The target was dihydroneopterin aldolase, an enzyme of folate biosynthesis, from Rhodospirillales. The site was a largely helical surface with adjoining loops, and the binder was a 124-residue nanobody (VHH).

Target sequence: MFAGIMPSDTAPYRILVRDLVVAASIGAYAHEHHARQRVRVNVTLDATVDPAQPEDSLRRVISYGDIVEGTRALAAGRHFNLAETLAEHIAALSLADPRAIRVTVRVEKLDVFPEAVVGVEIERRRVPA

Starting nanobody: QVQLQESGGGLVQAGESLRLSCAASGGTSGLKIMGWFRQAPGKEREFVASIVLKFGITYAMDFVKGRFTISRDNSKNTLYLQMNSLKPEDTAVYYCAAALEYVNVEPAEEWDYWGQGTQVTVSS

The two are predicted to dock like this:
Amino acid sequence: MFAGIMPSDTAPYRILVRDLVVAASIGAYAHEHHARQRVRVNVTLDATVDPAQPEDSLRRVISYGDIVEGTRALAAGRHFNLAETLAEHIAALSLADPRAIRVTVRVEKLDVFPEAVVGVEIERRRVPA
Amino acid sequence: QVQLQESGGGLVQAGESLRLSCAASGGTSGLKIMGWFRQAPGKEREFVASIVLKFGITYAMDFVKGRFTISRDNSKNTLYLQMNSLKPEDTAVYYCAAALEYVNVEPAEEWDYWGQGTQVTVSS
């Protein structure tokens, strides 16, 4: 029976970045290269804490501020033909810390259709070195 | 006031390599992006490559992709552009630039600080 040997006090926790709206240069069509679009980003990151760090310490957890800042840098900095490509870069950024386990990234283009929001969602796991 | 100083330009033969350097000084702690632009005679200044300083995220235009590599030496506060497989159409004055905000990198007007430029001439 495995339930009796599983650690109960080190369960993973989840980091959330909800509804982050950024201006991005995104899309494969020519008109999309000339204007920035609003993109909504959602990140859900499963991670473990660093148990060696003191209680209530920033070093104990992964910084959601760095995920927000890195997402803004990615979205602003270059053109992405595909929303999937931007999502992959956000996932890689989020999984850089060894404590990261798995990330779900959703990238939604808000300006493509007046009646609909379209986008992609990916899930990626950290690959051990 | 941030100051940027380029070096490493010169005359080379097609197919050869050069490495440009840009030393940044004067209150550089607020910089978020650094990059390289170039300007050929009679043409507008055009974006070449950038690096986001905090995260090391790099981006380069397709016309130099695979040939030019942007990098940074944090210990020396120096930006580099390694230029391999140079072509005569790479002949230009190369400018180092820096920005205080995360911006679209391609328009020159988005950048806050500029160096004086270094000439790169590639003979056929």
């Amino acid at each position: 029976m495995f339930a009796g040997i599983m650690p109960s006090d080190t369960a993973p926790y989840r980091i959330l970045v909800r509804d982050l709206v950024v201006a991005a240069s995104i899309g494969a069509y020519a008109h999309e290269h000339h204007a920035r679009q609003r993109v909504r980003v959602n990140v859900t990151l499963d991670a473990t804490v660093d148990p060696a760090q003191p209680e209530d310490s920033l070093r104990r957890v992964i910084s959601y501020g760095d995920i927000v800042e890195g997402t803004r840098a990615l979205a602003a900095g270059r053109h992405f033909n595909l929303a999937e490509t931007l999502a992959e870069h956000i996932a890689a950024l989020s999984l850089a810390d060894p404590r990261a386990i798995r990330v779900t990234v959703r990238v939604e283009k808000l300006d493509v259709f007046p009646e609909a929001v379209v986008g992609v969602e990916i899930e990626r796991r950290r690959v051990p070195a | 006031q941030v100051q940027l100083q380029e070096s490493g330009g010169g005359l080379v033969q097609a197919g050869e390599s050069l490495r440009l350097s840009c030393a940044a000084s004067g209150g550089t702690s607020g910089l978020k992006i650094m990059g390289w632009f170039r300007q050929a005679p009679g043409k507008e200044r055009e974006f070449v490559a950038s690096i986001v300083l905090k995260f090391g995220i790099t981006y380069a235009m397709d016309f130099v992709k695979g040939r030019f590599t942007i990098s940074r030496d944090n210990s020396k506060n120096t930006l580099y552009l390694q230029m391999n497989s140079l072509k005569p159409e790479d002949t230009a004055v190369y400018y180092c630039a820096a920005a205080l905000e995360y911006v679209n990198v391609e328009p020159a007007e988005e950048w806050d600080y500029w160096g004086q430029g270094t000439q790169v001439t590639v003979s056929s």

On the target, the site comprised helical residues D66, E69, G70, R72, A73, L74, A76, G77 and L93, and loop residues R36 and R78. Numbering is sequential along each chain and follows no antibody scheme. All structures and binding outcomes described here were predicted by computation, not measured. Each step mutated the baseline, meaning the best nanobody so far, and was compared with it.

## Step 1: F55E+V103I

Binder F55, in CDR2, lay against target D66, E69, G70 and L93, while V103, in CDR3, grazed target A76 and G77. The predicted outcome of F55E+V103I for engagement of the target was a large loss. The variant could not be placed reliably and was dropped. A carboxylate beside the target's acidic D66 and E69 would plausibly be repelled, although the two mutations were not separated.

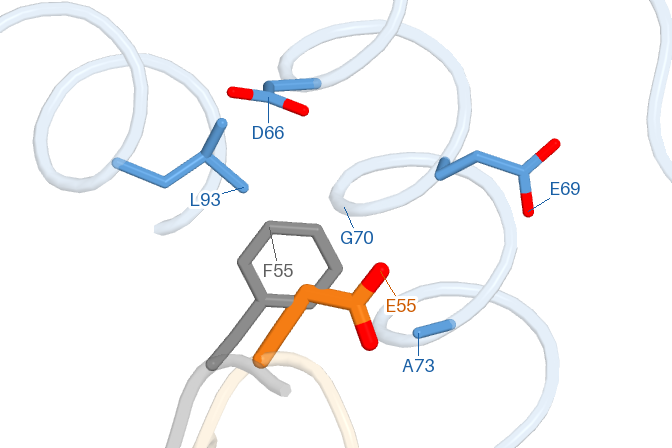
F55E near target D66, E69, G70, A73 and L93, with the old side chain in gray, the new one in orange and target residues in blue. Each close-up shows one of several predicted models, with close polar atoms joined by dashes; the text follows the consensus of the predictions, so the two can differ.

## Step 2: Y102D+E106Q

In CDR3, Y102 hydrogen-bonded to target E69 and rested against both E69 and A73; binder E106 had no persistent contact. As a result of Y102D+E106Q, predicted affinity decreased sharply. No dependable binding mode emerged, and the baseline stood. Aspartate may have both removed the aromatic contact and brought like charge toward target E69, but E106Q could also have contributed.

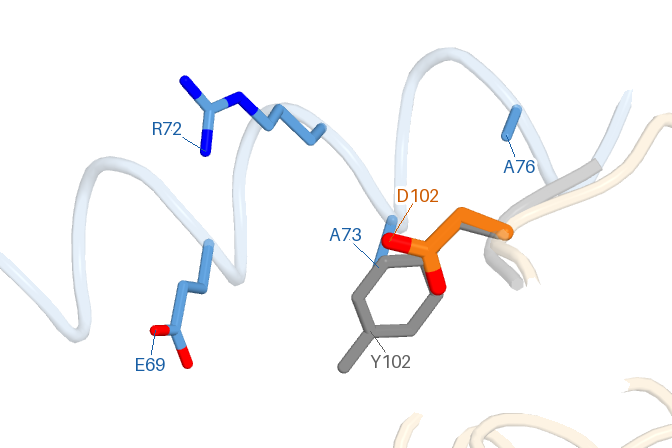
Y102D beside target E69, R72, A73 and A76.

## Step 3: F55W+V103I

This step enlarged the binder ring that covered target D66, E69, G70 and L93, and lengthened V103 beside target A76 and G77. In the model, F55W+V103I appeared to hurt binding severely. The complex was poorly defined, and neither mutation was kept. The indole may have been too bulky to sit close to the helix at target G70, though its effect was not isolated.

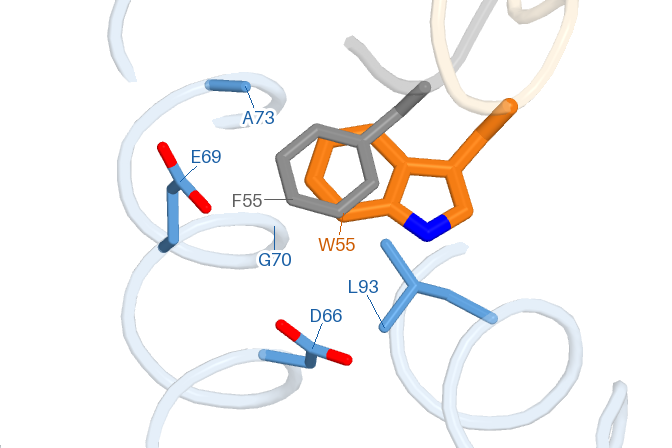
F55W with target D66, E69, G70, A73 and L93.

## Step 4: V105A

V105, in CDR3, rested against target G77. Predicted binding after V105A was better than that of the baseline, and the mutation was carried forward. A105 formed a backbone-to-backbone hydrogen bond with target G77. Such a bond does not require alanine, so any benefit probably came indirectly, through how the loop settled in this particular sequence.

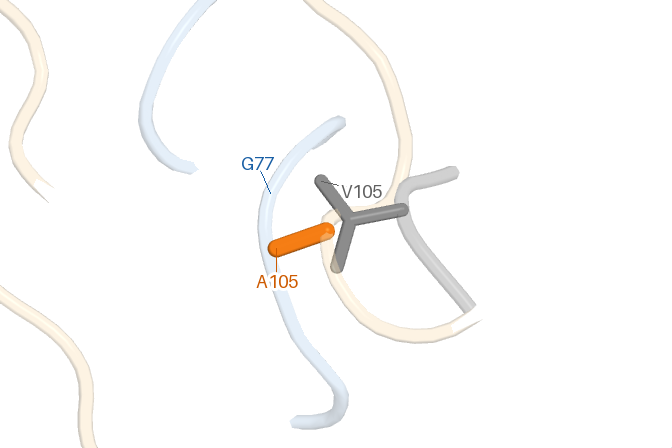
V105A next to target G77.

## Step 5: F55D+Y59I

Both mutations fell in CDR2, where F55 covered target D66, E69, G70 and L93, and Y59 lay against target R78. The computed outcome of F55D+Y59I for engagement was a large loss. No reliable placement was found, and the pair was discarded. Either an acid facing an acidic patch or the loss of a flat ring beside arginine could have been responsible.

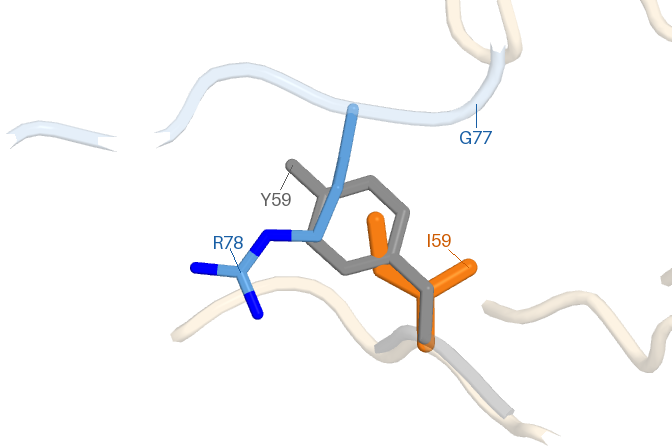
Y59I near target G77 and R78, with the variant superimposed on the earlier design's pose.

## Step 6: K32Y+Y59W

K32, in CDR1, made marginal contact with target E69, and binder Y59 leaned on target R78. As a result of K32Y+Y59W, expected affinity fell steeply. The bound arrangement became uncertain, and the baseline was retained. The larger rings may have crowded the interface, but neither could be blamed individually.

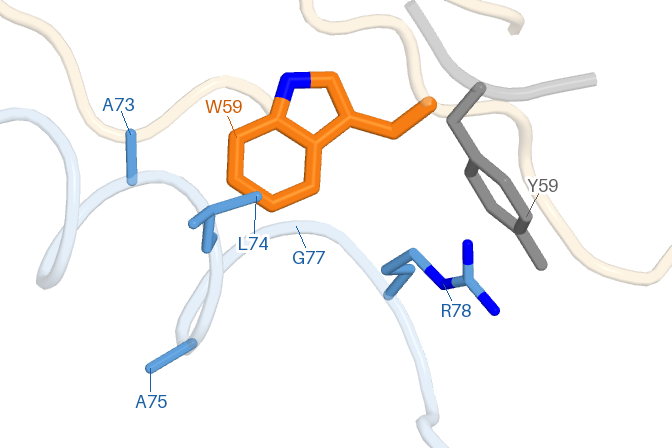
Y59W among target A73, L74, A75, G77 and R78.

## Step 7: V103N

Binder V103 only brushed target A76 and G77. By prediction, V103N seemed to hurt binding greatly, and it was not adopted. N103 kept a light contact with target A76 alone. So small a contact change hardly explained the result; a hydrophobic, β-branched residue here may help to shape CDR3.

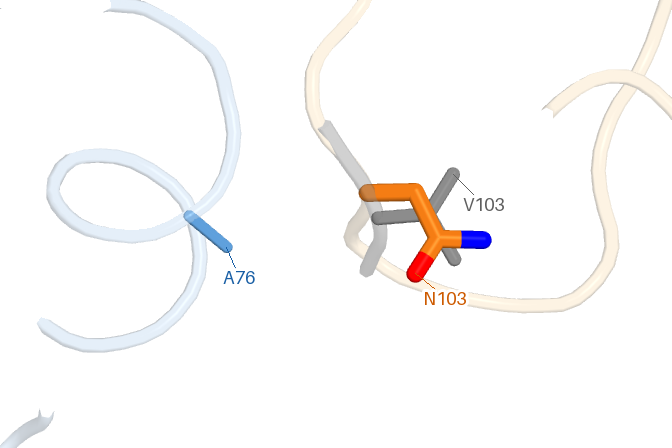
V103N beside target A76.

## Step 8: K32L+A105V

Binder K32 grazed target E69, and the backbone of A105 was hydrogen-bonded to that of target G77. Modelled binding after K32L+A105V was on par with that of the baseline, which stayed in place. L32 had no lasting contact, while the restored valine kept the backbone bond. This suggested that neither the lysine nor the alanine was essential, although opposing effects could have cancelled.

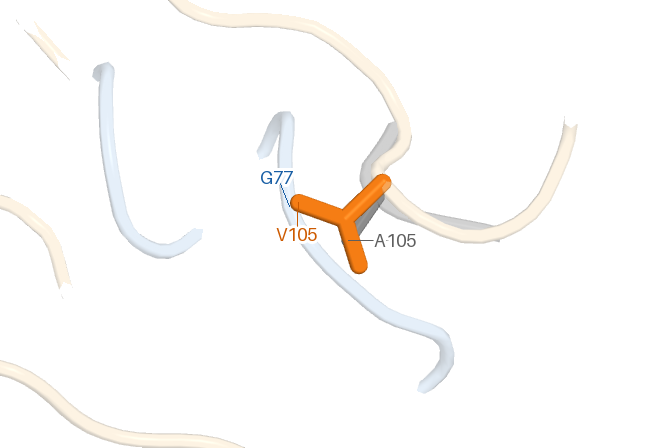
A105V next to target G77.

## Step 9: Y59H

The ring of binder Y59 lay against target R78. The predicted outcome of Y59H for engagement was essentially no change, so tyrosine was retained. H59 met the same arginine, suggesting that a smaller planar ring could supply a comparable contact.

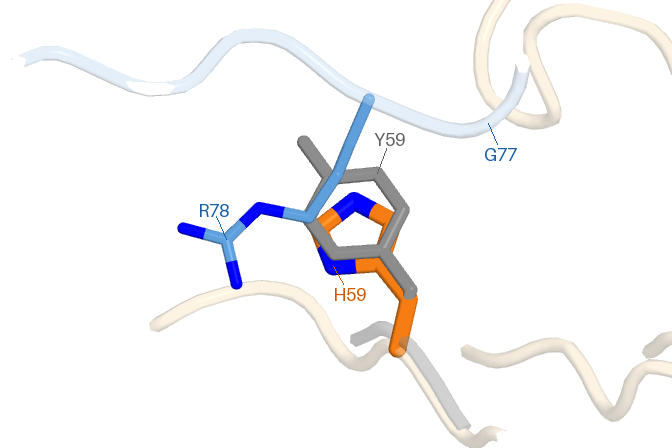
Y59H with target G77 and R78.

## Step 10: V103I+W111Y

In CDR3, V103 lightly touched target A76 and G77, whereas W111 had no consistent contact. As a result of V103I+W111Y, predicted affinity increased, and both mutations entered the baseline. I103 made the same marginal contacts and Y111 gained none, leaving the improvement unexplained by the interface. Better packing within the loop was one possibility. The presence of V103I in an improved design also pointed to the F55 mutations as the likelier cause of the losses in steps 1 and 3.

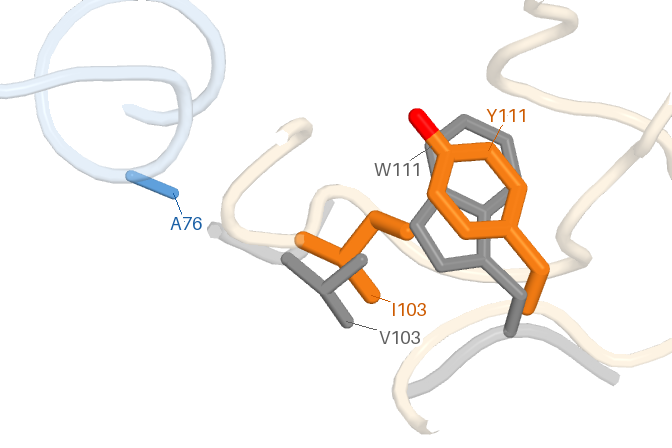
V103I+W111Y, shown with target A76.

## Step 11: E106Q

Binder E106, which this mutation made neutral, had no stable partner on the target. In the calculation, E106Q appeared to hurt binding badly, and it was rejected. The nanobody no longer adopted a well-defined position. No lost contact accounted for this; an indirect effect on loop conformation or charge balance in this baseline was conceivable.

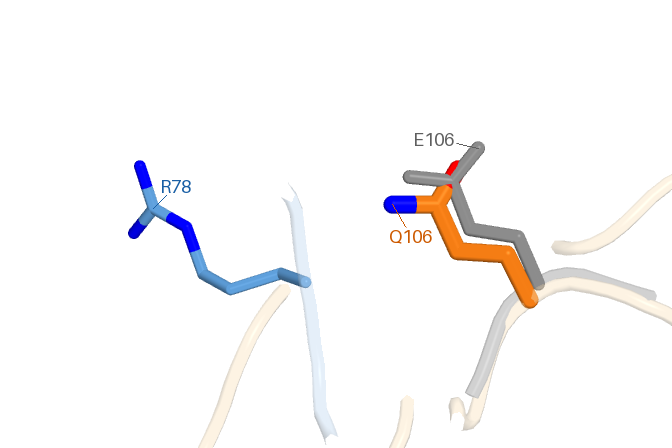
E106Q near target R78, with the variant overlaid on the earlier design's pose.

## Step 12: K32H+F55Y+Y102L+N104I

Binder K32 grazed target E69, and F55 covered target D66, E69, G70 and L93. Binder Y102 hydrogen-bonded to target E69 and contacted A73, while N104 shared a backbone hydrogen bond with target A76. Predicted binding after the four mutations was far worse than that of the baseline. No trustworthy complex resulted, and none was kept. Leucine could not reproduce the tyrosine's hydrogen bond, and an added hydroxyl at binder position 55 may have fitted poorly, but the effects were inseparable.

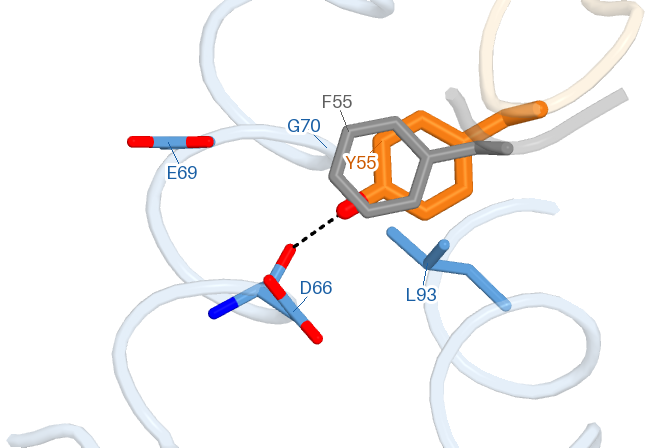
F55Y with target D66, E69, G70 and L93.

## Step 13: V52W+I103L

V52, in CDR2, sat against target A73, and binder I103 skimmed target A76 and G77. The modelled outcome of V52W+I103L for engagement was a large loss. New contacts could not be assigned, and the baseline was unchanged. Tryptophan may have been too large for the space against the helix, while leucine removed β-branching that might have supported CDR3.

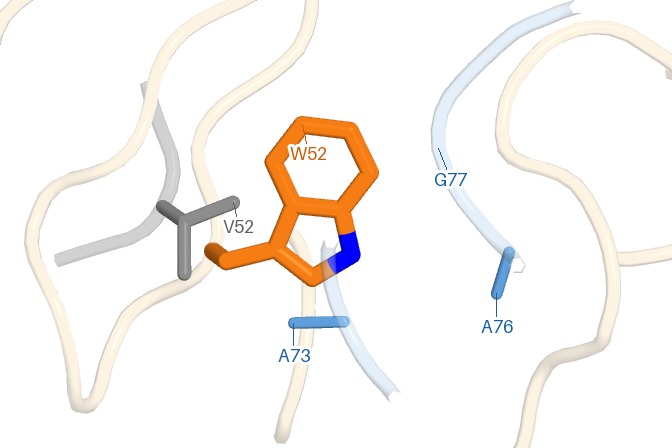
V52W near target A73, A76 and G77.

## Step 14: I33V+T58K+A105V+E106Q

I33 in CDR1, T58 in CDR2 and E106 in CDR3 lacked persistent contacts, while A105 made the backbone hydrogen bond to target G77. As a result of these four mutations, computed affinity increased, and all were carried forward. V105 preserved the bond, and V33, K58 and Q106 still had no regular target partner. Elsewhere, binder Y59 gained a contact with target G77, perhaps through a small adjustment of CDR2. No single mutation could be credited. E106Q had been strongly unfavorable alone in step 11, so its effect apparently depended on the surrounding sequence.

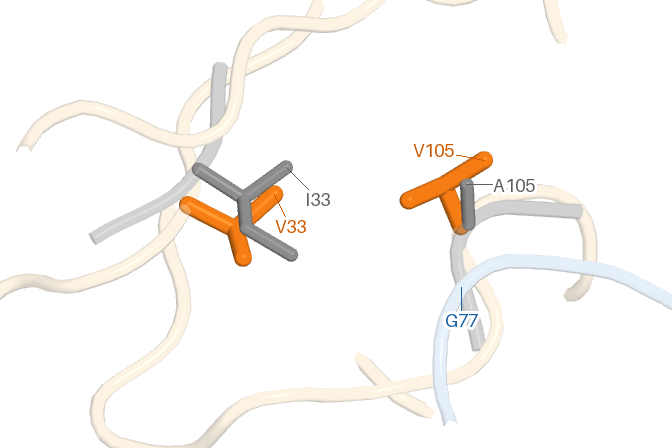
A105V+I33V, shown with target G77.

## Step 15: K32G+K54I+F55I+V105L

In CDR2, K54 formed salt bridges with target D66 and E69, and F55 covered those residues along with target G70 and L93. Binder K32 brushed target E69, and V105 bonded through its backbone to target G77. In the prediction, the combination seemed to hurt binding severely, and it was discarded. No credible bound geometry was obtained. Loss of the salt bridges and the neighboring ring was a plausible cause, though no mutation was tested separately.

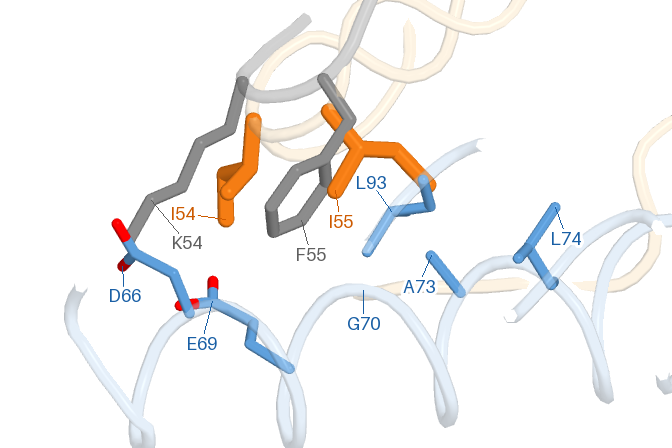
F55I+K54I near target D66, E69, G70, A73, L74 and L93, with the variant superimposed on the earlier design's pose.

## Final design and target preferences

The best design came from step 14 and was predicted to bind far better than the starting nanobody, with a confidently modelled interface. It carried I33V+T58K+V103I+E106Q+W111Y, position 105 having returned to valine.

Final nanobody: QVQLQESGGGLVQAGESLRLSCAASGGTSGLKVMGWFRQAPGKEREFVASIVLKFGIKYAMDFVKGRFTISRDNSKNTLYLQMNSLKPEDTAVYYCAAALEYINVQPAEEYDYWGQGTQVTVSS

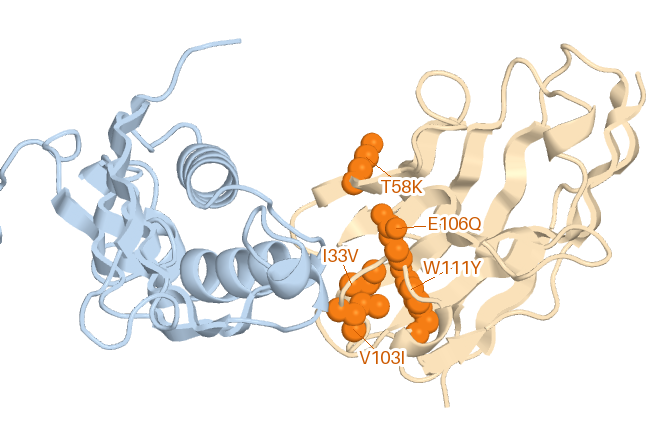
The final complex, with the target in pale blue, the binder in pale orange and side chains that differ from the start as orange spheres.

The predictions favored keeping the original contact residues and adjusting their surroundings. In CDR2, this meant a positive K54 against target D66 and E69, phenylalanine at 55 over those acids and target G70 and L93, and a hydrophobic I57 against target L74. Binder position 59 accepted tyrosine or histidine beside target R78. In CDR3, Y102 supplied a ring and a hydrogen bond to target E69, while N104 and V105 bonded through their backbones to target A76 and G77, respectively. Alanine or valine suited binder position 105, and isoleucine or valine suited 103.

The predictions disfavored asparagine at binder position 103, and E106Q without its accompanying mutations. They also disfavored variants with acids at 55 or 102, tryptophan at 52, 55 or 59, or any tested replacement of K54, F55 or Y102, although these always came with other mutations. None of the five retained mutations made a substantial target contact, so their combined benefit was probably indirect.